# Editing a minibinder against a polyketide cyclase

Target, a polyketide cyclase from the Terrabacteria group: MPSASRTISIDRPVEEVFAFFTTPSNDPKWRPHVKEINALGPPATGSRIHQVVQGPGGRGIPADIQVTAYEPPNRYAFKAIAGPVRPEGEFRMTAAGETTEVTLSLNADLGGLKKLALSRSVQKAMEGEVGGLDAAKRLLEGH

Starting minibinder, 74 residues: PDFGLEKYTNKELENIIAEVPGAAAIFEEDRRLYKGSKNAKDMDKVAKDLLEDLLEIADAAKKQLAKQRREGKN

Structure prediction before any mutation:
């Protein structure tokens, strides 16, 4: 089953870090394969977000998500509601004094046939996504 | 390509083959939802290429199942 997780420390207050990751217009600044992203409602559980991600051959694939948990300043979770693979994701953010520990986790449940066809490419994409946290850290810290 | 199908039971291979209609239906639903959008052409191509890959794996599973049945495997 494809899954990826990455934890980093960002030298910014937790409220600022949470606001950054829960503002979809920031995502192209740190996610390498987001072609477009737009909030379709306020930041809340149940809200939808339109996004187009880069697929095979550089093709734009709609991959709309729905927020499944919105618990400022500590937790933001979501699931894909479009696309051939429907991953789930979660940010957990914990204050450590004036810094924030951020964990981004992604997983997808692929059954038999899709697992054989897609697991390797989906795993690589997830690793790219969680790896983008390093770019987000640089942006938030002013580097 | 080697999918490691010889490690599967007959029932597992049967289940893999049976998944094709359900997988195709999901791709068709996505095509319908995004018909007329600027991404519809890309969605069509990705869905078509993916379906071709799924059919190749299912065909390999059919061949492996036939081999295992000839060899008396379960």

The site on the target comprised strand residues around Glu36 and Arg59 to Pro62, a loop from Ala82 to Arg86, and a largely hydrophobic helical patch from Gly112 to Leu118. The binder laid two helices across it.

All structures and changes in binding described here were computed, not measured. Each mutant was built on the best design so far, called the baseline, and compared with it. Residues belong to the binder unless marked as the target's.

## Asp42Ile

Carrying Asp42Ile, the modelled complex appeared less stable than the baseline. Asp42, in helix 2, had rested against target Arg59 and hydrogen-bonded to the backbone of target Gly60. An isoleucine side chain cannot form that bond, a plausible cause, although no reliable pose emerged.

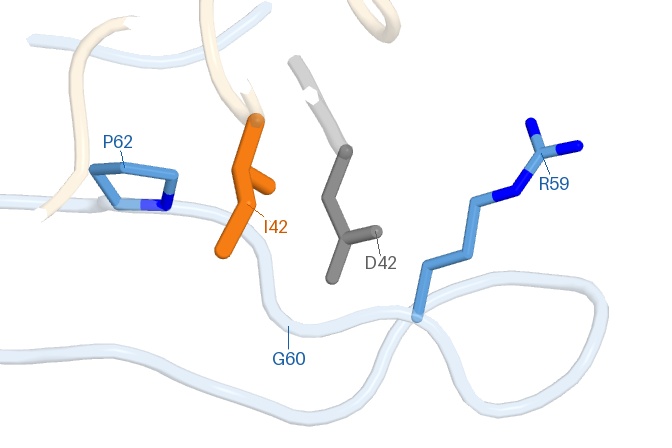
Asp42Ile, with the old side chain gray, the new one orange, and target Arg59, Gly60 and Pro62 blue. Each close-up shows one of several predicted models, with close polar atoms joined by dashes; the text goes by what most predictions agree on, which may be fewer bonds.

## Tyr34Ile

Once the binder acquired Tyr34Ile, the complex was predicted to be far less stable. Tyr34, in helix 1, had touched target Pro62 and Ala82 and hydrogen-bonded to target Asp64. Isoleucine lacks the ring and hydroxyl and branches close to the backbone, but its placement was too uncertain to tell what mattered.

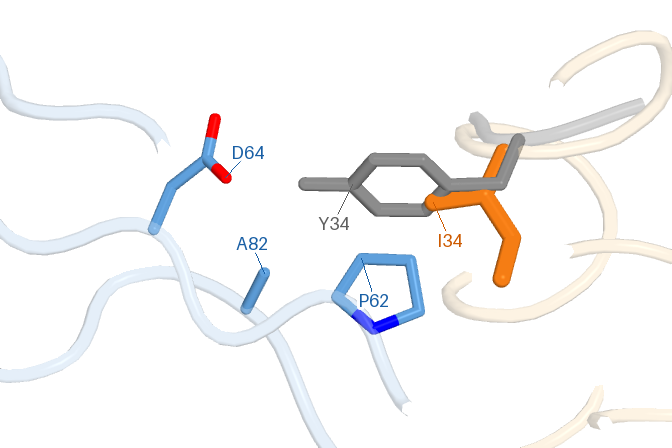
Tyr34Ile overlaid on the earlier pose, beside target Pro62, Asp64 and Ala82.

## Tyr34Asn + Lys38His

For Tyr34Asn + Lys38His, predicted binding strength shrank sharply, with no dependable pose. Asparagine probably covered target Pro62 poorly, while histidine was unlikely to preserve the salt bridge from loop residue Lys38 to target Glu36. Either could have been responsible.

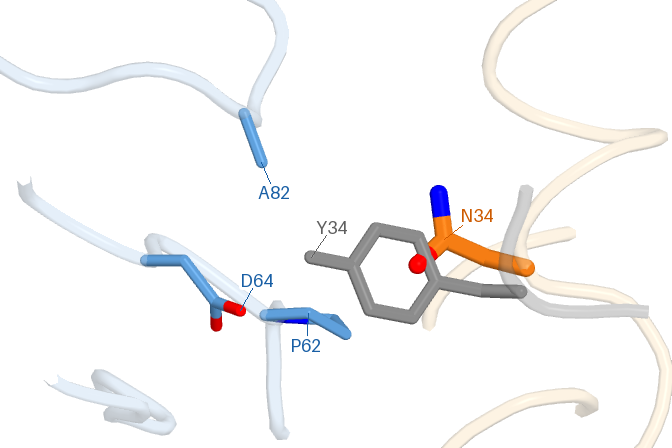
Tyr34Asn overlaid on the earlier pose, beside target Pro62, Asp64 and Ala82.

## Ile16Pro

According to the structural model, Ile16Pro greatly decreased binding. Ile16 had packed against target Leu113, whereas the mutant could not be placed reliably. Proline lacks a backbone amide hydrogen and probably disrupted helix 1.

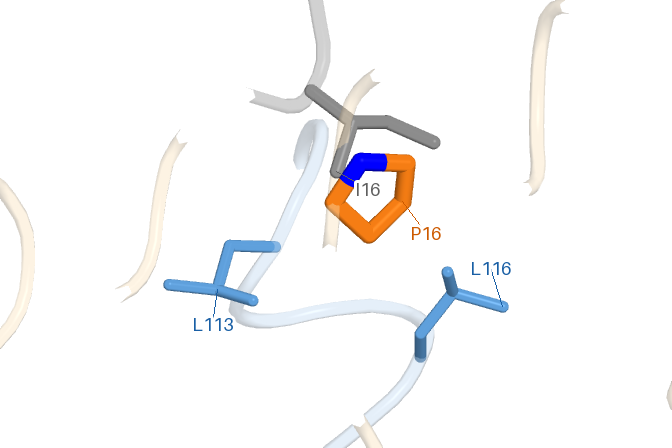
Ile16Pro near target Leu113 and Leu116.

## Asn39Tyr

Carrying Asn39Tyr, the modelled complex appeared more stable, and this mutant became the baseline. Early in helix 2, Asn39 had touched target Val52 and Pro62. Tyrosine packed against target Glu36, Val52 and Gly60 and hydrogen-bonded to that glutamate. A long ring with a polar tip seemed to suit this mixed surface.

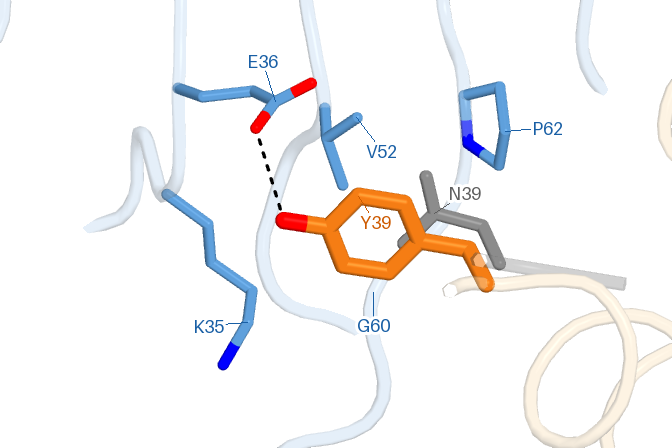
Asn39Tyr among target Lys35, Glu36, Val52, Gly60 and Pro62.

## Asp42Asn

With Asp42Asn in the binder, the complex was expected to be less stable. Asparagine kept the contact with target Arg59 and the hydrogen bond to target Gly60, but Lys45 now sat near the arginine. Aspartate's negative charge had probably helped in this positive neighbourhood.

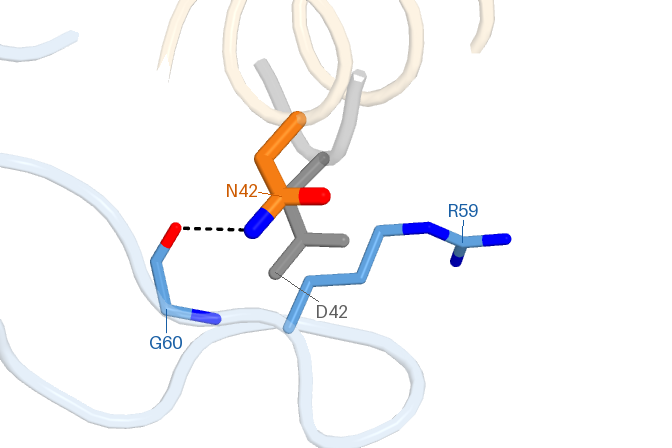
Asp42Asn beside target Arg59 and Gly60.

## Glu19Trp

For Glu19Trp, computed binding strength fell steeply, and the pose was uncertain. Glu19, in helix 1, had hydrogen-bonded to the backbone of target Gly112 and Leu113. Carboxylates suit the exposed amides at the start of a helix, a role tryptophan was unlikely to fill.

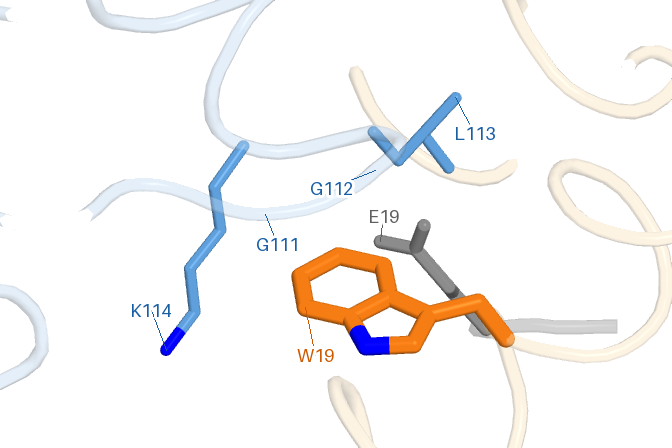
Glu19Trp beside target Gly111 to Lys114.

## Lys38His + Tyr39Asn

In the structural model, Lys38His + Tyr39Asn decreased binding. The pair removed both the lysine and the tyrosine that had engaged target Glu36, and gave no trustworthy pose. Undoing Asn39Tyr might have sufficed, so histidine's effect remained unclear.

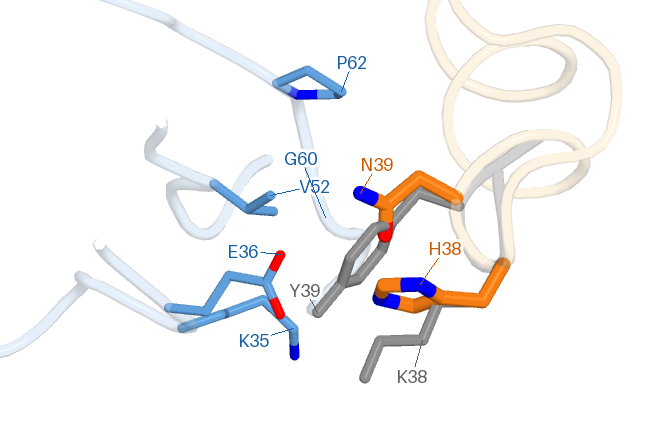
Lys38His + Tyr39Asn overlaid on the earlier pose, near target Glu36, Val52 and Gly60.

## Phe27Ser

Carrying Phe27Ser, the modelled complex appeared about as stable as the baseline, which was retained. Phe27, in helix 1, had leaned on target Pro84, while serine made no lasting contact. The ring seemed dispensable, or shifts elsewhere, such as Tyr34 meeting target His50, compensated.

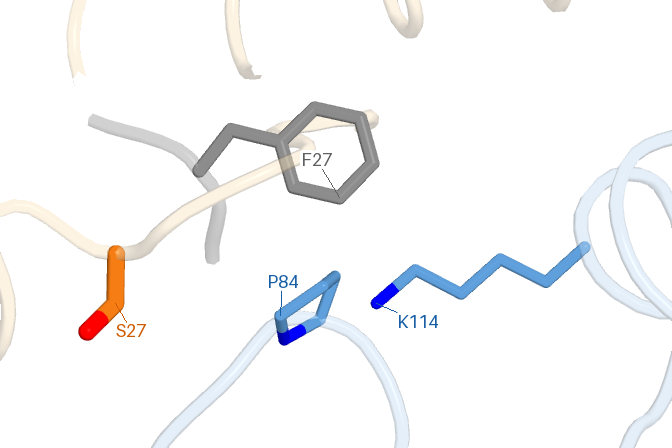
Phe27Ser with target Pro84 and Lys114.

## Asp30Glu

Once the binder acquired Asp30Glu, the complex was predicted to be less stable. This helix 1 position kept its salt bridge to target Arg86, but Ile16 lost target Leu113 and Glu19 lost its hydrogen bond to target Gly112. The longer side chain may have nudged the helix.

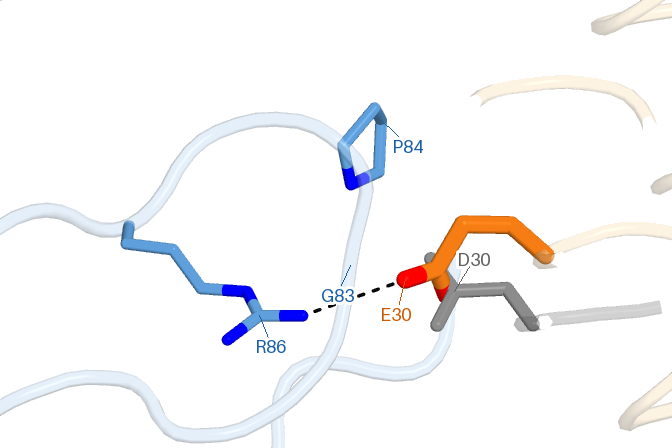
Asp30Glu beside target Gly83, Pro84 and Arg86.

## Lys45Glu

For Lys45Glu, predicted binding strength roughly persisted, and the edit was not kept. Reversing this helix 2 charge removed a possible repulsion from target Arg59, and Asp49 formed a salt bridge with that arginine. However, Glu45 only grazed it where lysine had packed, perhaps cancelling the benefit.

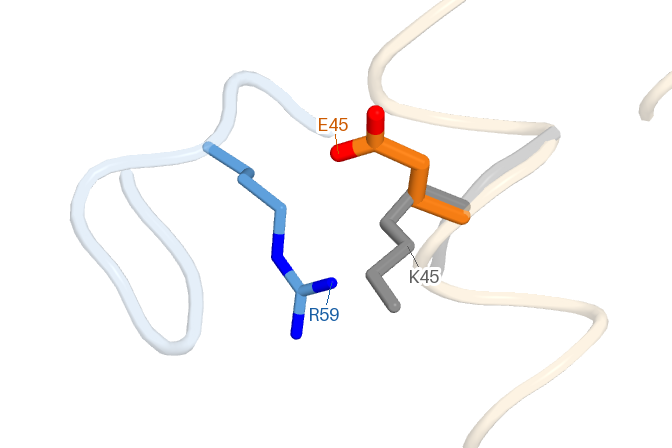
Lys45Glu beside target Arg59.

## Leu54Tyr

According to the structural model, Leu54Tyr greatly increased binding, and it joined the baseline. Leu54, in helix 2, had reached only target Leu113, whereas tyrosine also met target Lys114 and Ala117. The larger ring probably covered the helical patch more fully.

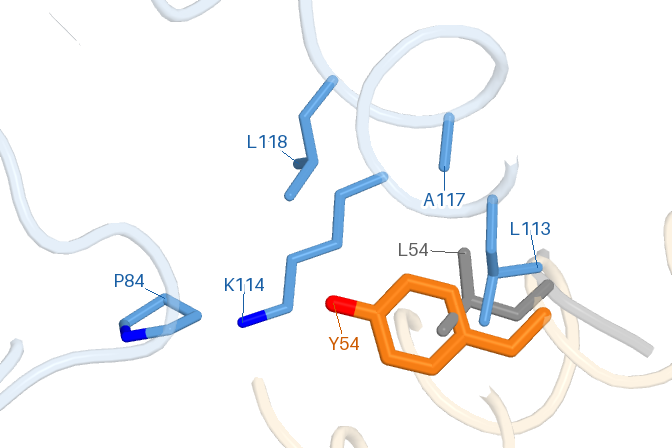
Leu54Tyr among target Pro84, Leu113, Lys114, Ala117 and Leu118.

## Leu5Tyr + Met43Trp

Carrying Leu5Tyr + Met43Trp, the modelled complex appeared about as stable, so neither edit was kept. Loop position 5 still only brushed target Leu116. In helix 2, Trp43 retained target Ile61 and Pro62 and traded target Val52 for Pro84. The added bulk seemed mainly to redistribute contacts.

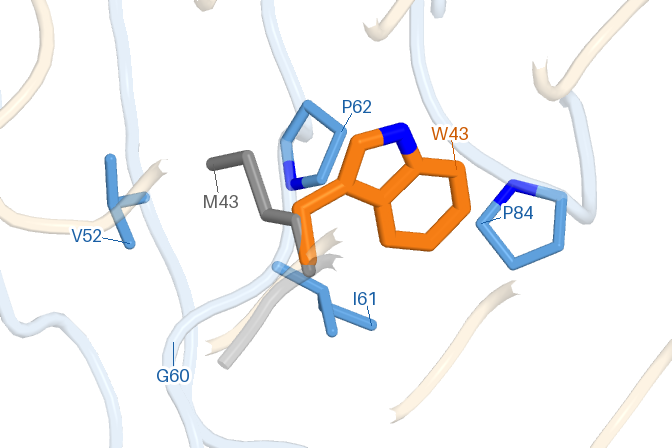
Met43Trp among target Val52, Ile61, Pro62 and Pro84.

## Tyr34Leu

With Tyr34Leu, the complex was predicted to be more stable, giving a new baseline. Leucine gave up hydrogen bonds to target His50 and Asp64 and settled against target Ile61 and Pro62. Elsewhere, Glu29 gained a salt bridge to target Arg86, and Glu19 a hydrogen bond to the backbone of target Lys114.

The hydroxyl was therefore dispensable here. Leucine may have fitted the helix and surface better than isoleucine or asparagine, although those were tried on an earlier baseline.

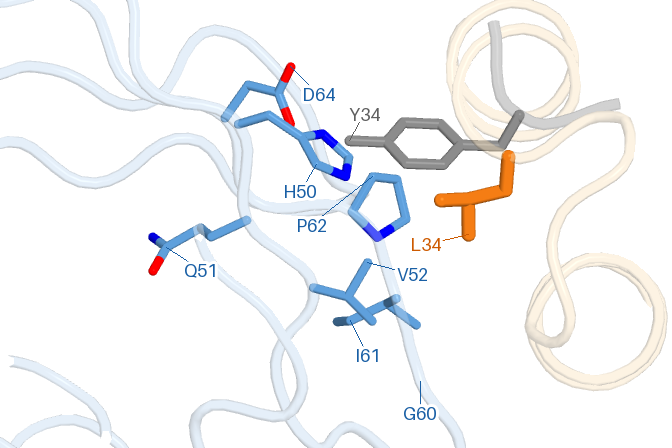
Tyr34Leu among target His50, Ile61, Pro62 and Asp64.

## Phe27Tyr

For Phe27Tyr, computed binding strength shrank sharply. The ring still met target Pro84, but losses elsewhere included the Glu29 salt bridge. Since small, polar serine had been tolerated, the difficulty may have been accommodating a hydroxyl at the ring's far end.

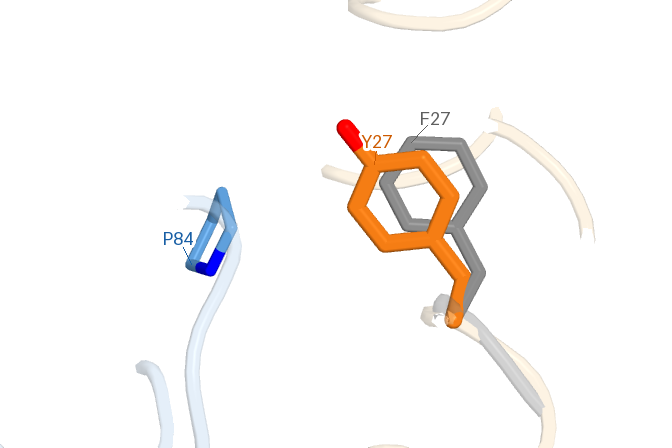
Phe27Tyr beside target Pro84.

## Glu19Met

In the structural model, Glu19Met greatly decreased binding. Methionine lay against target Gly112 and Leu113, but the hydrogen bonds to the target's backbone vanished. Packing apparently could not replace them.

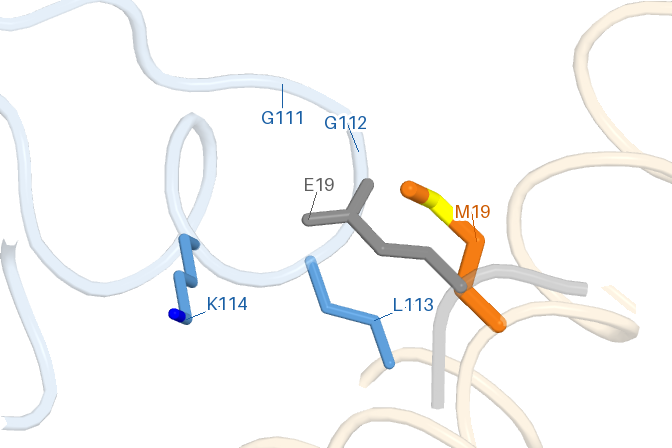
Glu19Met beside target Gly111 to Lys114.

## Phe3His + Glu19Ser

Carrying Phe3His + Glu19Ser, the modelled complex appeared far less stable. Loop position 3 scarcely reached target Leu116 before or after, while Ser19 lost the backbone hydrogen bonds and only skimmed target Leu113. The short serine was the likelier cause, though it was not tested alone.

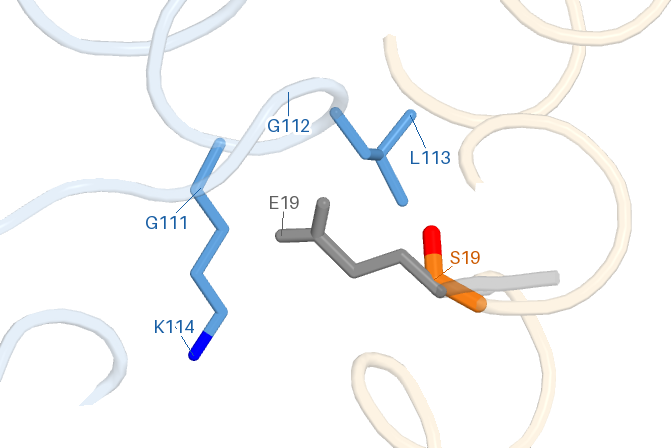
Glu19Ser beside target Gly111 to Lys114.

## Ile16Leu

Once the binder acquired Ile16Leu, the complex was expected to be less stable. Leucine added a contact with target Leu116, but Glu19 lost its hydrogen bonds to target Gly112 and Lys114. Disturbing that neighbour probably outweighed the extra packing.

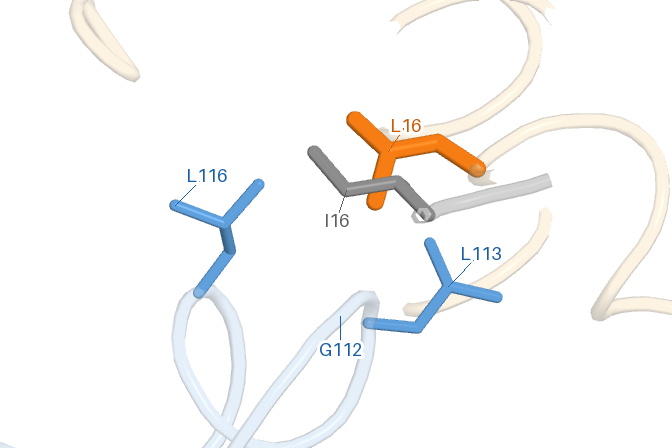
Ile16Leu beside target Gly112, Leu113 and Leu116.

## Phe3Trp + Phe27Leu

For Phe3Trp + Phe27Leu, predicted binding strength grew, and both edits were kept. The larger Trp3 rested on target Leu116, which phenylalanine had hardly reached. Leu27 stayed against target Pro84, now joined by Ile26. Either edit, or both, could have supplied the gain.

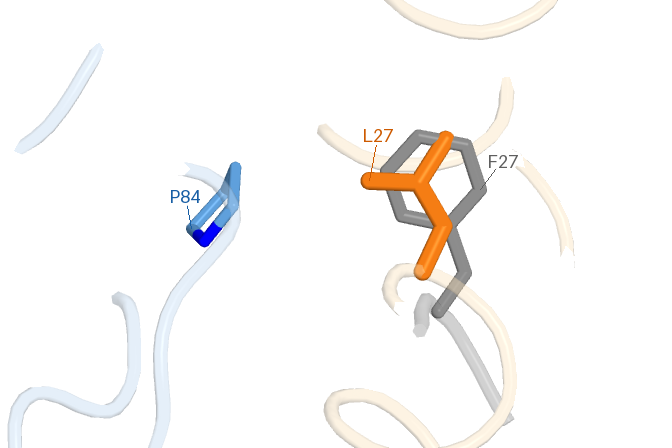
Phe27Leu beside target Pro84.

## The resulting design

The best design carried Phe3Trp + Phe27Leu + Tyr34Leu + Asn39Tyr + Leu54Tyr and was predicted to bind far better than the start, with a confidently modelled interface.

Final sequence: PDWGLEKYTNKELENIIAEVPGAAAILEEDRRLLKGSKYAKDMDKVAKDLLEDYLEIADAAKKQLAKQRREGKN

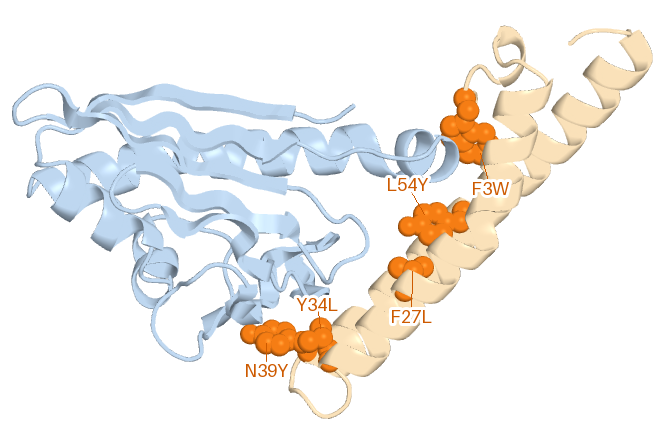
The final complex, with the target pale blue, the binder pale orange, and side chains differing from the start as orange spheres.

## What this target wants from a binder

At the target's helical patch, the predictions favored Glu19 hydrogen-bonding to the backbone, with Ile16 alongside and the broad ring of Tyr54 over target Leu113, Lys114 and Ala117. Trp3 extended the packing on target Leu116, though its contribution was not isolated.

Along the target's strands, they favored aromatic Tyr39, negatively charged Asp42 beside target Arg59, and nonpolar Leu34 against target Ile61 and Pro62. At the target's loop, they favored the short acid Asp30 facing target Arg86, while position 27 accepted phenylalanine, serine or, alongside Trp3, leucine.

The predictions argued against replacing Glu19, neutralizing Asp42 or lengthening Asp30. They also disfavored proline or leucine at 16, tyrosine at 27 and, in the starting design, isoleucine at 34. Overall, they favored added packing that preserved the polar contacts of Glu19, Asp30 and Asp42.